# Side-chain requirements of a nanobody against an Lrp/AsnC ligand binding domain

An exposed β-strand asks a binder to satisfy its backbone hydrogen bonds while also fitting the side chains around it. On the Lrp/AsnC ligand binding domain-containing protein from Actinomycetes, such a strand mixes leucines with charged residues and lies beside a helix and a loop, so polar and nonpolar groups must be accommodated close together. All structures and outcomes described here come from model predictions, and none from experiment.

Target sequence: MARLDPRLTDDAASGTEDLAGPDLRAVIDPEALGRGLEVLIDVEIYAQDRRSFEEFEDTVASYDEVIEFRRMYGRPDYFIRVDVADHAAYEAFLTGRLSGLPAVLRLESHLTMKKIKTGP

Starting nanobody: QLQLVESGGGLVQAGGSLRLSCTASGSAATMGWFRQGPGKEREFVASINWASGSTYYADSVKGRFTISRDNAKNTLYLQMNSLKSEDTAVYYCAAHTWSGFVLTLDHWGKGTRVTVSS

The two are predicted to dock like this:
Amino acid sequence: MARLDPRLTDDAASGTEDLAGPDLRAVIDPEALGRGLEVLIDVEIYAQDRRSFEEFEDTVASYDEVIEFRRMYGRPDYFIRVDVADHAAYEAFLTGRLSGLPAVLRLESHLTMKKIKTGP
Amino acid sequence: QLQLVESGGGLVQAGGSLRLSCTASGSAATMGWFRQGPGKEREFVASINWASGSTYYADSVKGRFTISRDNAKNTLYLQMNSLKSEDTAVYYCAAHTWSGFVLTLDHWGKGTRVTVSS
Repeated sequence: MARLDPRLTDDAASGTEDLAGPDLRAVIDPEALGRGLEVLIDVEIYAQDRRSFEEFEDTVASYDEVIEFRRMYGRPDYFIRVDVADHAAYEAFLTGRLSGLPAVLRLESHLTMKKIKTGP
Repeated sequence: QLQLVESGGGLVQAGGSLRLSCTASGSAATMGWFRQGPGKEREFVASINWASGSTYYADSVKGRFTISRDNAKNTLYLQMNSLKSEDTAVYYCAAHTWSGFVLTLDHWGKGTRVTVSS
């Protein structure tokens, strides 16, 4: 059975609630903005000249989904943290924005399962 | 399995033009051209995002090279105009493909040689 579960969950259908539900258990600043899925992305690029680095960096930094973006020593070349609404939104972001950028050699996505400790 | 087959390389005089083709046996996230000149590392030339049609060019070829695609023939083209001796290289067709959550530039053609003479 795919997702047809006859499990009784009558609290979501009863109107306005101020009780904790599954979506309230996950409430953090990104979820309040409709972006409750965090993905950490490792990027390796092929470009070796300054202008290609600058164009990549400026383009990625301009995306609203990107909340942290760092050029790294060693591997990967870049680390990107994004907040999106769900897996479908992430796939659209990845295929429509990141995968088409020049000089991308490799992208690896790491979906955040749980935030156990985060910085200030 | 995605396979990439290039054609259209050859000898051409400086200032001339040449058109490269690459036929793909399946779909990819992006396709593009790389080149490797004598004694140099392989470098990016141009790419096209298959879904959006967006194109990207290395600075050294902007205004001279045009990348395009023919979806019906599953074929990528590189129109090279105003060729210079520095464009002499083996030109490779390449593609990014997905494996799970990893996008990798991991499919390469065998290359086609372009020689630009003075």

Residues are numbered sequentially along each chain, without an antibody numbering scheme. Mutations always refer to the binder, and each round is compared with the template, the best design up to that point. In the starting model, binder residues 101 to 105 pair with the target strand, while binder Y56 rests on the preceding target loop.

## Round 1: T104S+L105I

T104S+L105I is computed to be unfavorable. In the template, binder L105 both packs against target L105 and hydrogen-bonds with it through the backbone, whereas binder T104 only grazes target L105 and R106. The variant has no reliable binding geometry. Branching at the isoleucine β-carbon may disturb the fit, but the mutations cannot be judged separately.

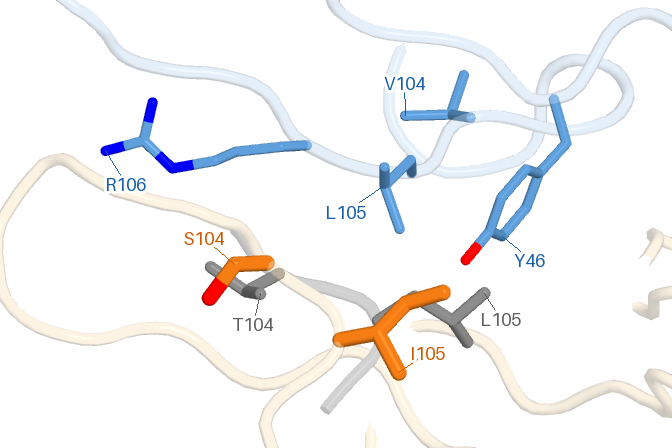
T104S+L105I, with old side chains in gray, new ones in orange, and target Y46, V104, L105 and R106 in blue. Here and below, any dashes link polar atoms that lie close in one sampled model; the text counts only contacts that most of the models share.

## Round 2: H96I

On the starting template, H96I is computed to be unfavorable. The histidine donates a hydrogen bond to the backbone of target V104, which an isoleucine side chain cannot do. That loss may matter in this sequence context, although the variant is placed too uncertainly to establish a cause.

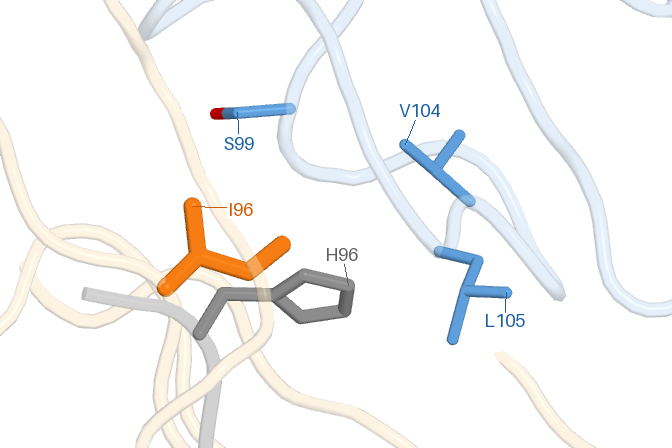
H96I beside target S99, V104 and L105.

## Round 3: V102I

V102I is computed to be about neutral, and the template is retained. Valine lies against target R106 and E108, while isoleucine keeps only E108. Elsewhere, binder T30 gains contact with target S99, and binder R42 stops packing against target Y46. The extra carbon appears to be tolerated without net benefit.

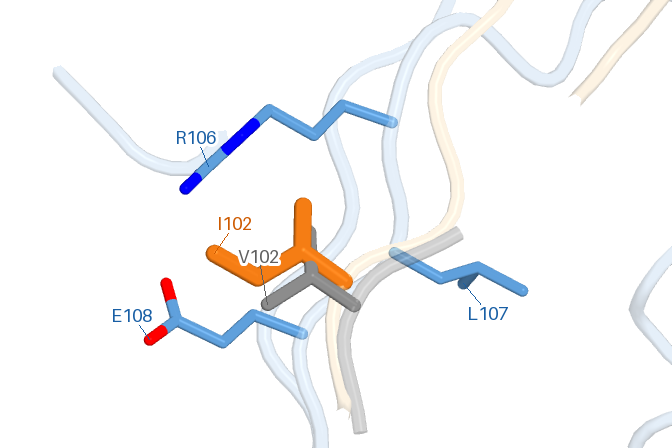
V102I with target R106, L107 and E108.

## Round 4: V102K

Lysine at the same position, V102K, is computed to be unfavorable. The valine's contacts with target R106 and E108 give way to a poorly defined complex. Although lysine could in principle pair with the glutamate, repulsion from the arginine or the loss of valine's strand preference may outweigh that attraction.

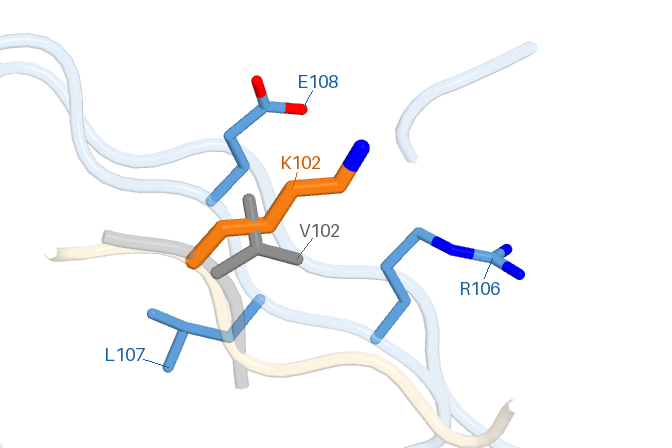
V102K near target R106, L107 and E108.

## Round 5: Y56Q+L103Q

The pair Y56Q+L103Q is computed to be unfavorable. Binder Y56 covers target G100, L101 and P102, and binder L103 contacts target S99 and L107 while pairing with the L107 backbone. With both glutamines present, no dependable arrangement emerges. Lost nonpolar surface is a plausible cause at either site.

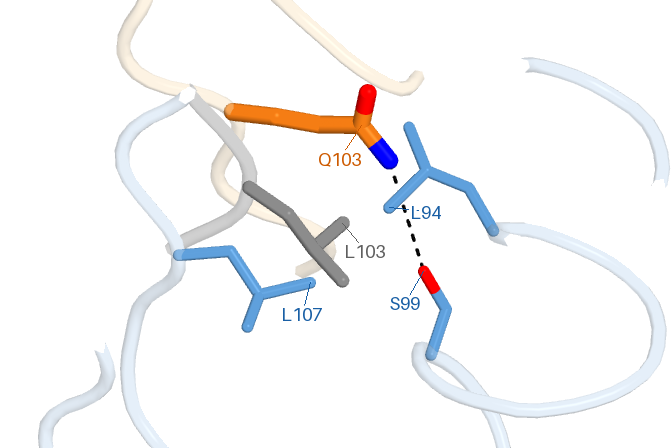
The L103Q mutation among target L94, S99 and L107.

## Round 6: F101G+V102T

Together, F101G+V102T are computed to be unfavorable. Binder F101 hydrogen-bonds to target S109 through its backbone and lays its ring on S109 and L111, while binder V102 meets target R106 and E108. Glycine removes the ring and loosens the chain, and threonine adds polarity. Either could explain why the variant lacks a well-defined position.

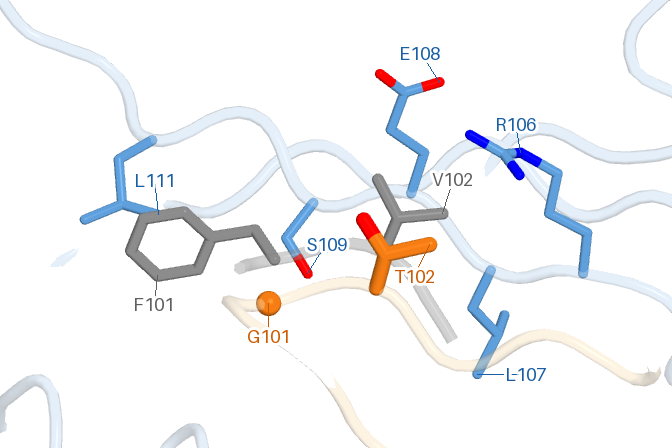
F101G+V102T along target R106 to S109 and L111.

## Round 7: L103I

The isomeric exchange L103I is computed to be unfavorable. Leucine fits against target S99 and L107, but the isoleucine variant cannot be placed with confidence. Because size and hydrophobicity hardly change, the result suggests that this position is sensitive to where the side chain branches.

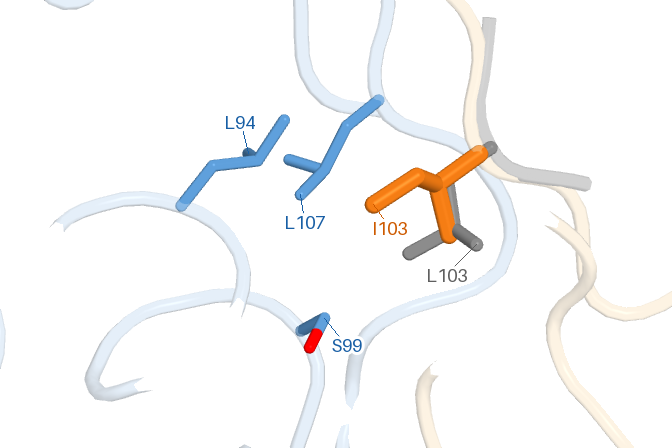
L103I with target L94, S99 and L107.

## Round 8: H96F+L103A

H96F+L103A is computed to be unfavorable. Phenylalanine cannot reproduce the histidine's hydrogen bond to target V104, and alanine lacks most of the surface that leucine presents to target S99 and L107. The resulting complex is uncertain, and so is each mutation's share of the penalty.

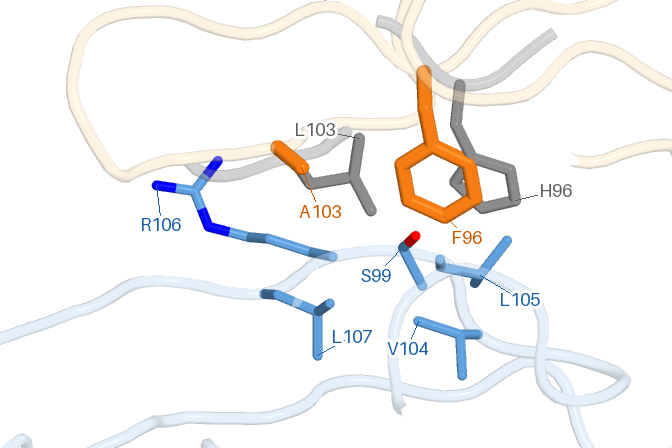
H96F+L103A facing target S99 and V104 to L107.

## Round 9: F101G+V102I

The combination F101G+V102I is computed to be unfavorable, and it yields no trustworthy bound structure. Since V102I alone is neutral on this template, glycine is the likely cause. It removes the side chain covering target S109 and L111 and may make backbone pairing more costly by adding flexibility.

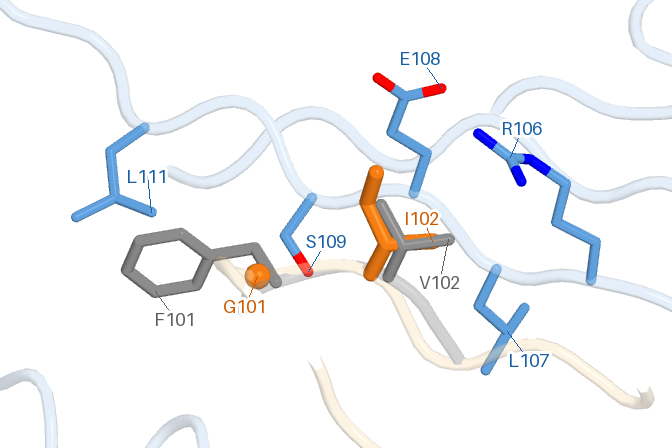
F101G+V102I beside target R106, E108, S109 and L111.

## Round 10: S52V+F101L

S52V+F101L is computed to be favorable and becomes the template. Binder L101 preserves the backbone pairing with target S109 and the packing on S109 and L111, though a further hydrogen bond to S109 disappears. Binder V52 brushes target G96, where serine made no persistent contact. Packing is lost between binder R42 and target Y46, and between binder L103 and target L107. These changes do not readily explain the gain, and neither mutation is isolated.

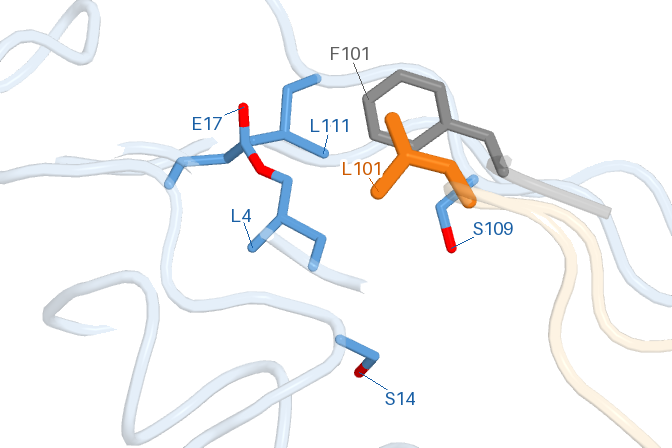
F101L, with the old binder superimposed on the new pose, near target L4, S14, E17, S109 and L111.

## Round 11: W98P+V102I

Against the new template, W98P+V102I is computed to be strongly unfavorable. Binder W98 leans on target L94 and binder V102 on target R106 and E108, whereas the variant adopts no convincing orientation. The earlier neutrality of V102I points toward proline, which removes a large aromatic surface and constrains the backbone.

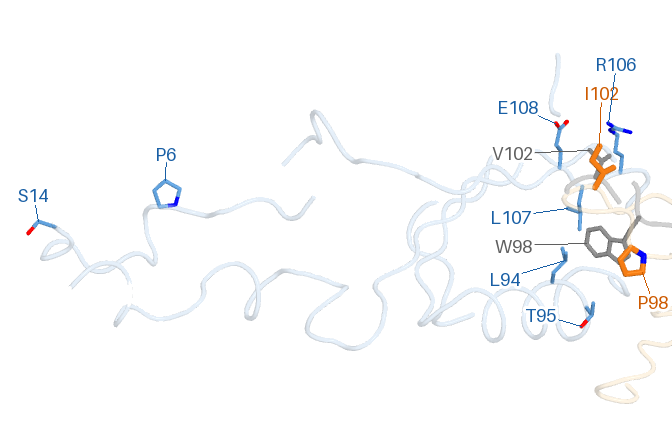
W98P+V102I with target residues including L94, T95, R106 and E108.

## Round 12: N49V

N49V is computed to be favorable and is carried forward. Asparagine hydrogen-bonds to the backbone of target T95, while valine packs against that residue, and binder L103 regains its packing with target L107. A small nonpolar group may suit this spot because an amide's hydrogen bond does not always repay the cost of shedding water.

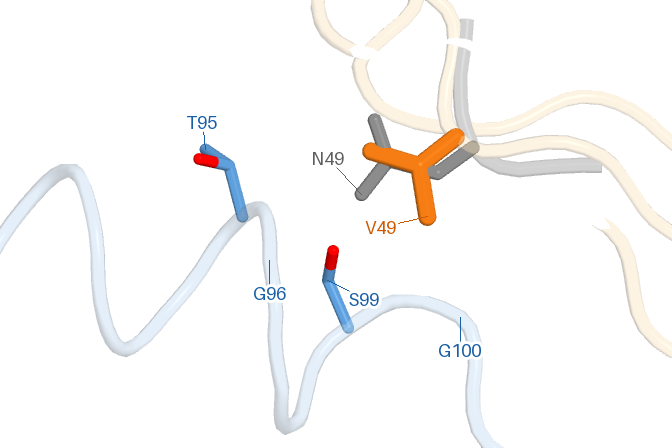
N49V next to target T95, G96, S99 and G100.

## Round 13: T30D+L103Q

The double mutation T30D+L103Q is computed to be strongly unfavorable. Binder T30 touches target S99, and binder L103 pairs and packs with target L107. No reliable complex is obtained after the change. Burying either a carboxylate or an amide here could be costly, and this round does not distinguish them.

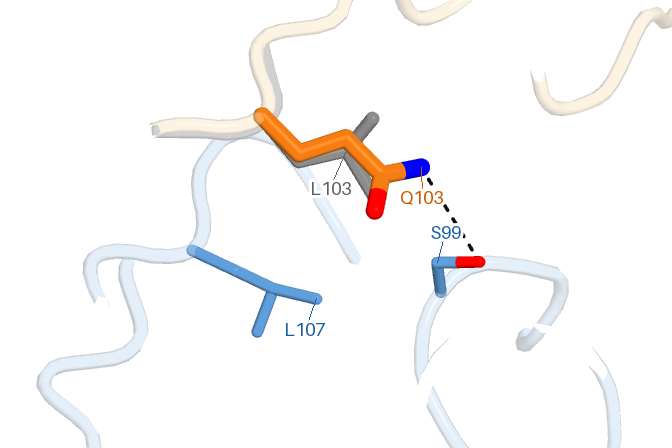
L103Q shown against target S99 and L107.

## Round 14: Y56V+L103N

Y56V+L103N is computed to be strongly unfavorable, leaving the binding mode unresolved. Valine is probably too short to replace the tyrosine ring across target G100, L101 and P102, and asparagine brings a polar group to the leucine's place beside target L107. Both may contribute.

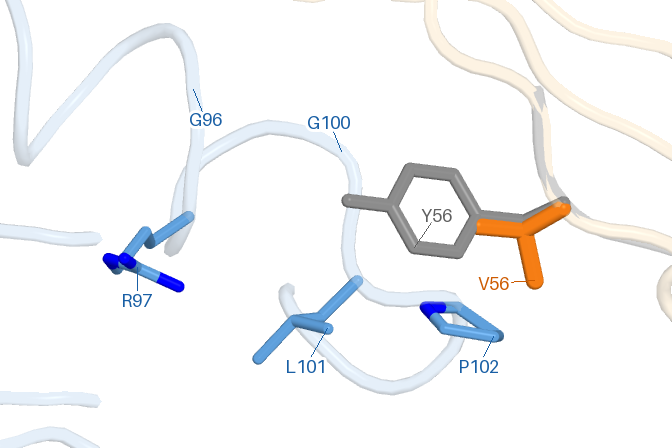
Y56V, with the variant overlaid on the earlier design's pose, near target G96, R97 and G100 to P102.

## Round 15: L101I

The single mutation L101I is computed to be unfavorable. Isoleucine keeps the pairing and packing with target S109, and even adds a hydrogen bond to it from the binder backbone, but no longer reaches target L111. Side-chain reach toward that leucine therefore seems to matter more than the added bond.

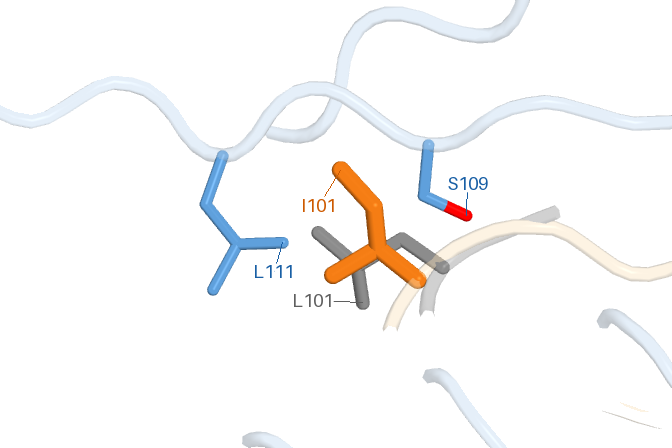
L101I opposite target S109 and L111.

## Round 16: S47T+L105W

In combination, S47T+L105W are computed to be strongly unfavorable. Binder S47 hydrogen-bonds to the backbone of target G100, and binder L105 sits against target Y46 and L105 while pairing with the latter. Both replacements add bulk, so crowding is plausible, but the variant's geometry is too uncertain to locate a clash.

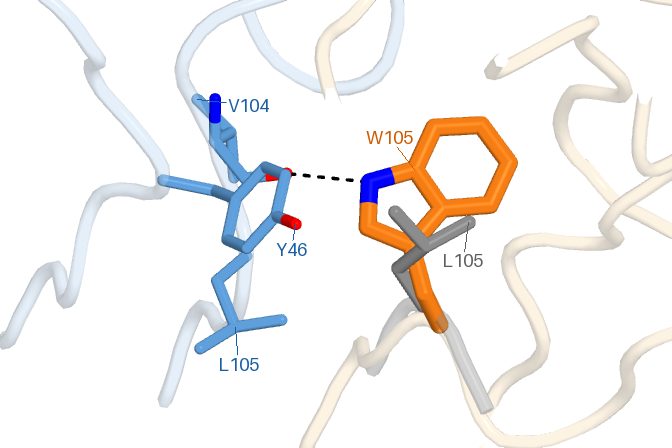
L105W beside target Y46, V104 and L105.

## Round 17: H96I+L101F

H96I+L101F is computed to be strongly favorable and becomes the template. Binder I96 trades the hydrogen bond to target V104 for packing on target S99. The restored F101 keeps the leucine's contacts with target S109 and L111 and also reaches target Y90. Binder W98 now meets Y90 too, and binder T30 gains a hydrogen bond to target S99 and contact with G100, while binder L103 loses its contact with S99.

The same residues, I96 and F101, are present in the unfavorable variant of round 2, which differs only in lacking V49 and V52. The value of I96 thus appears to depend on one or both valines, perhaps through a small shift in how the binder sits.

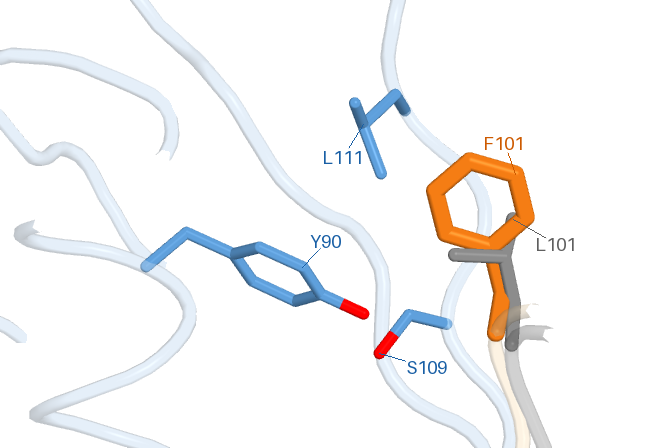
L101F with target Y90, S109 and L111.

## Round 18: L103Q

On its own, L103Q is computed to be strongly unfavorable. The template's leucine lies against target L94 and L107 and pairs with the L107 backbone, whereas the glutamine variant has no credible placement. This isolates a mutation previously seen only in pairs and supports the inference that a polar amide is poorly suited to these nonpolar neighbors.

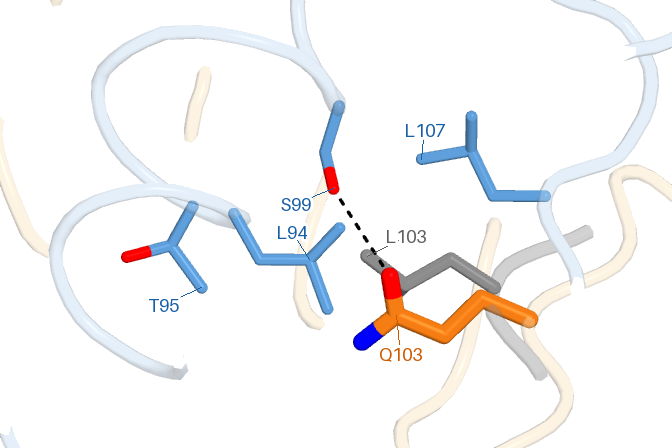
L103Q amid target L94, T95, S99 and L107.

## The design carrying N49V+S52V+H96I

The best design overall is that of round 17, which differs from the start by N49V+S52V+H96I, position 101 having returned to phenylalanine. It is computed to be strongly favorable relative to the start, and its interface is predicted with moderate confidence.

Final sequence: QLQLVESGGGLVQAGGSLRLSCTASGSAATMGWFRQGPGKEREFVASIVWAVGSTYYADSVKGRFTISRDNAKNTLYLQMNSLKSEDTAVYYCAAITWSGFVLTLDHWGKGTRVTVSS

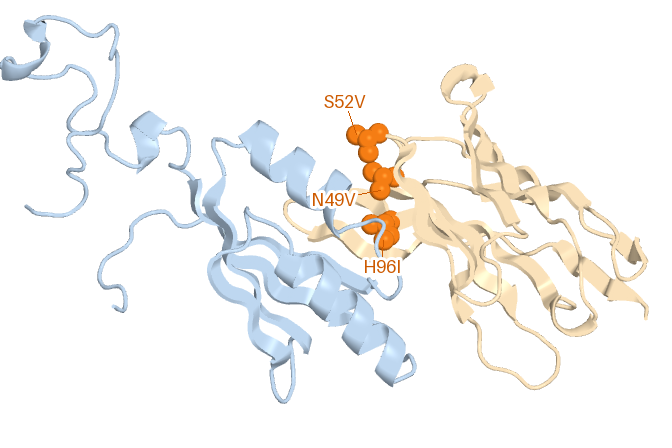
The whole final complex, with the target in pale blue, the binder in pale orange and side chains that differ from the start as orange spheres.

The predictions favor a binder whose residues 101, 103 and 105 pair with the backbone of target S109, L107 and L105 while covering the nearby nonpolar surface. Position 103 is best served by leucine, and position 101 by phenylalanine or leucine, which reach target L111. Position 102 accepts valine or isoleucine. Binder L105, W98 and Y56 also carry the modelled interface and are worth retaining, although their replacements are examined only alongside other mutations.

Around target T95 and S99, the predictions favor compact nonpolar side chains: valine at binder position 49, and isoleucine at 96 when accompanied by V49, V52 and F101. Binder T30 and S47 supply small hydroxyl groups that hydrogen-bond to the target loop. The changes to avoid are polar or β-branched residues at 103, glycine or isoleucine at 101, lysine at 102 and probably proline at 98.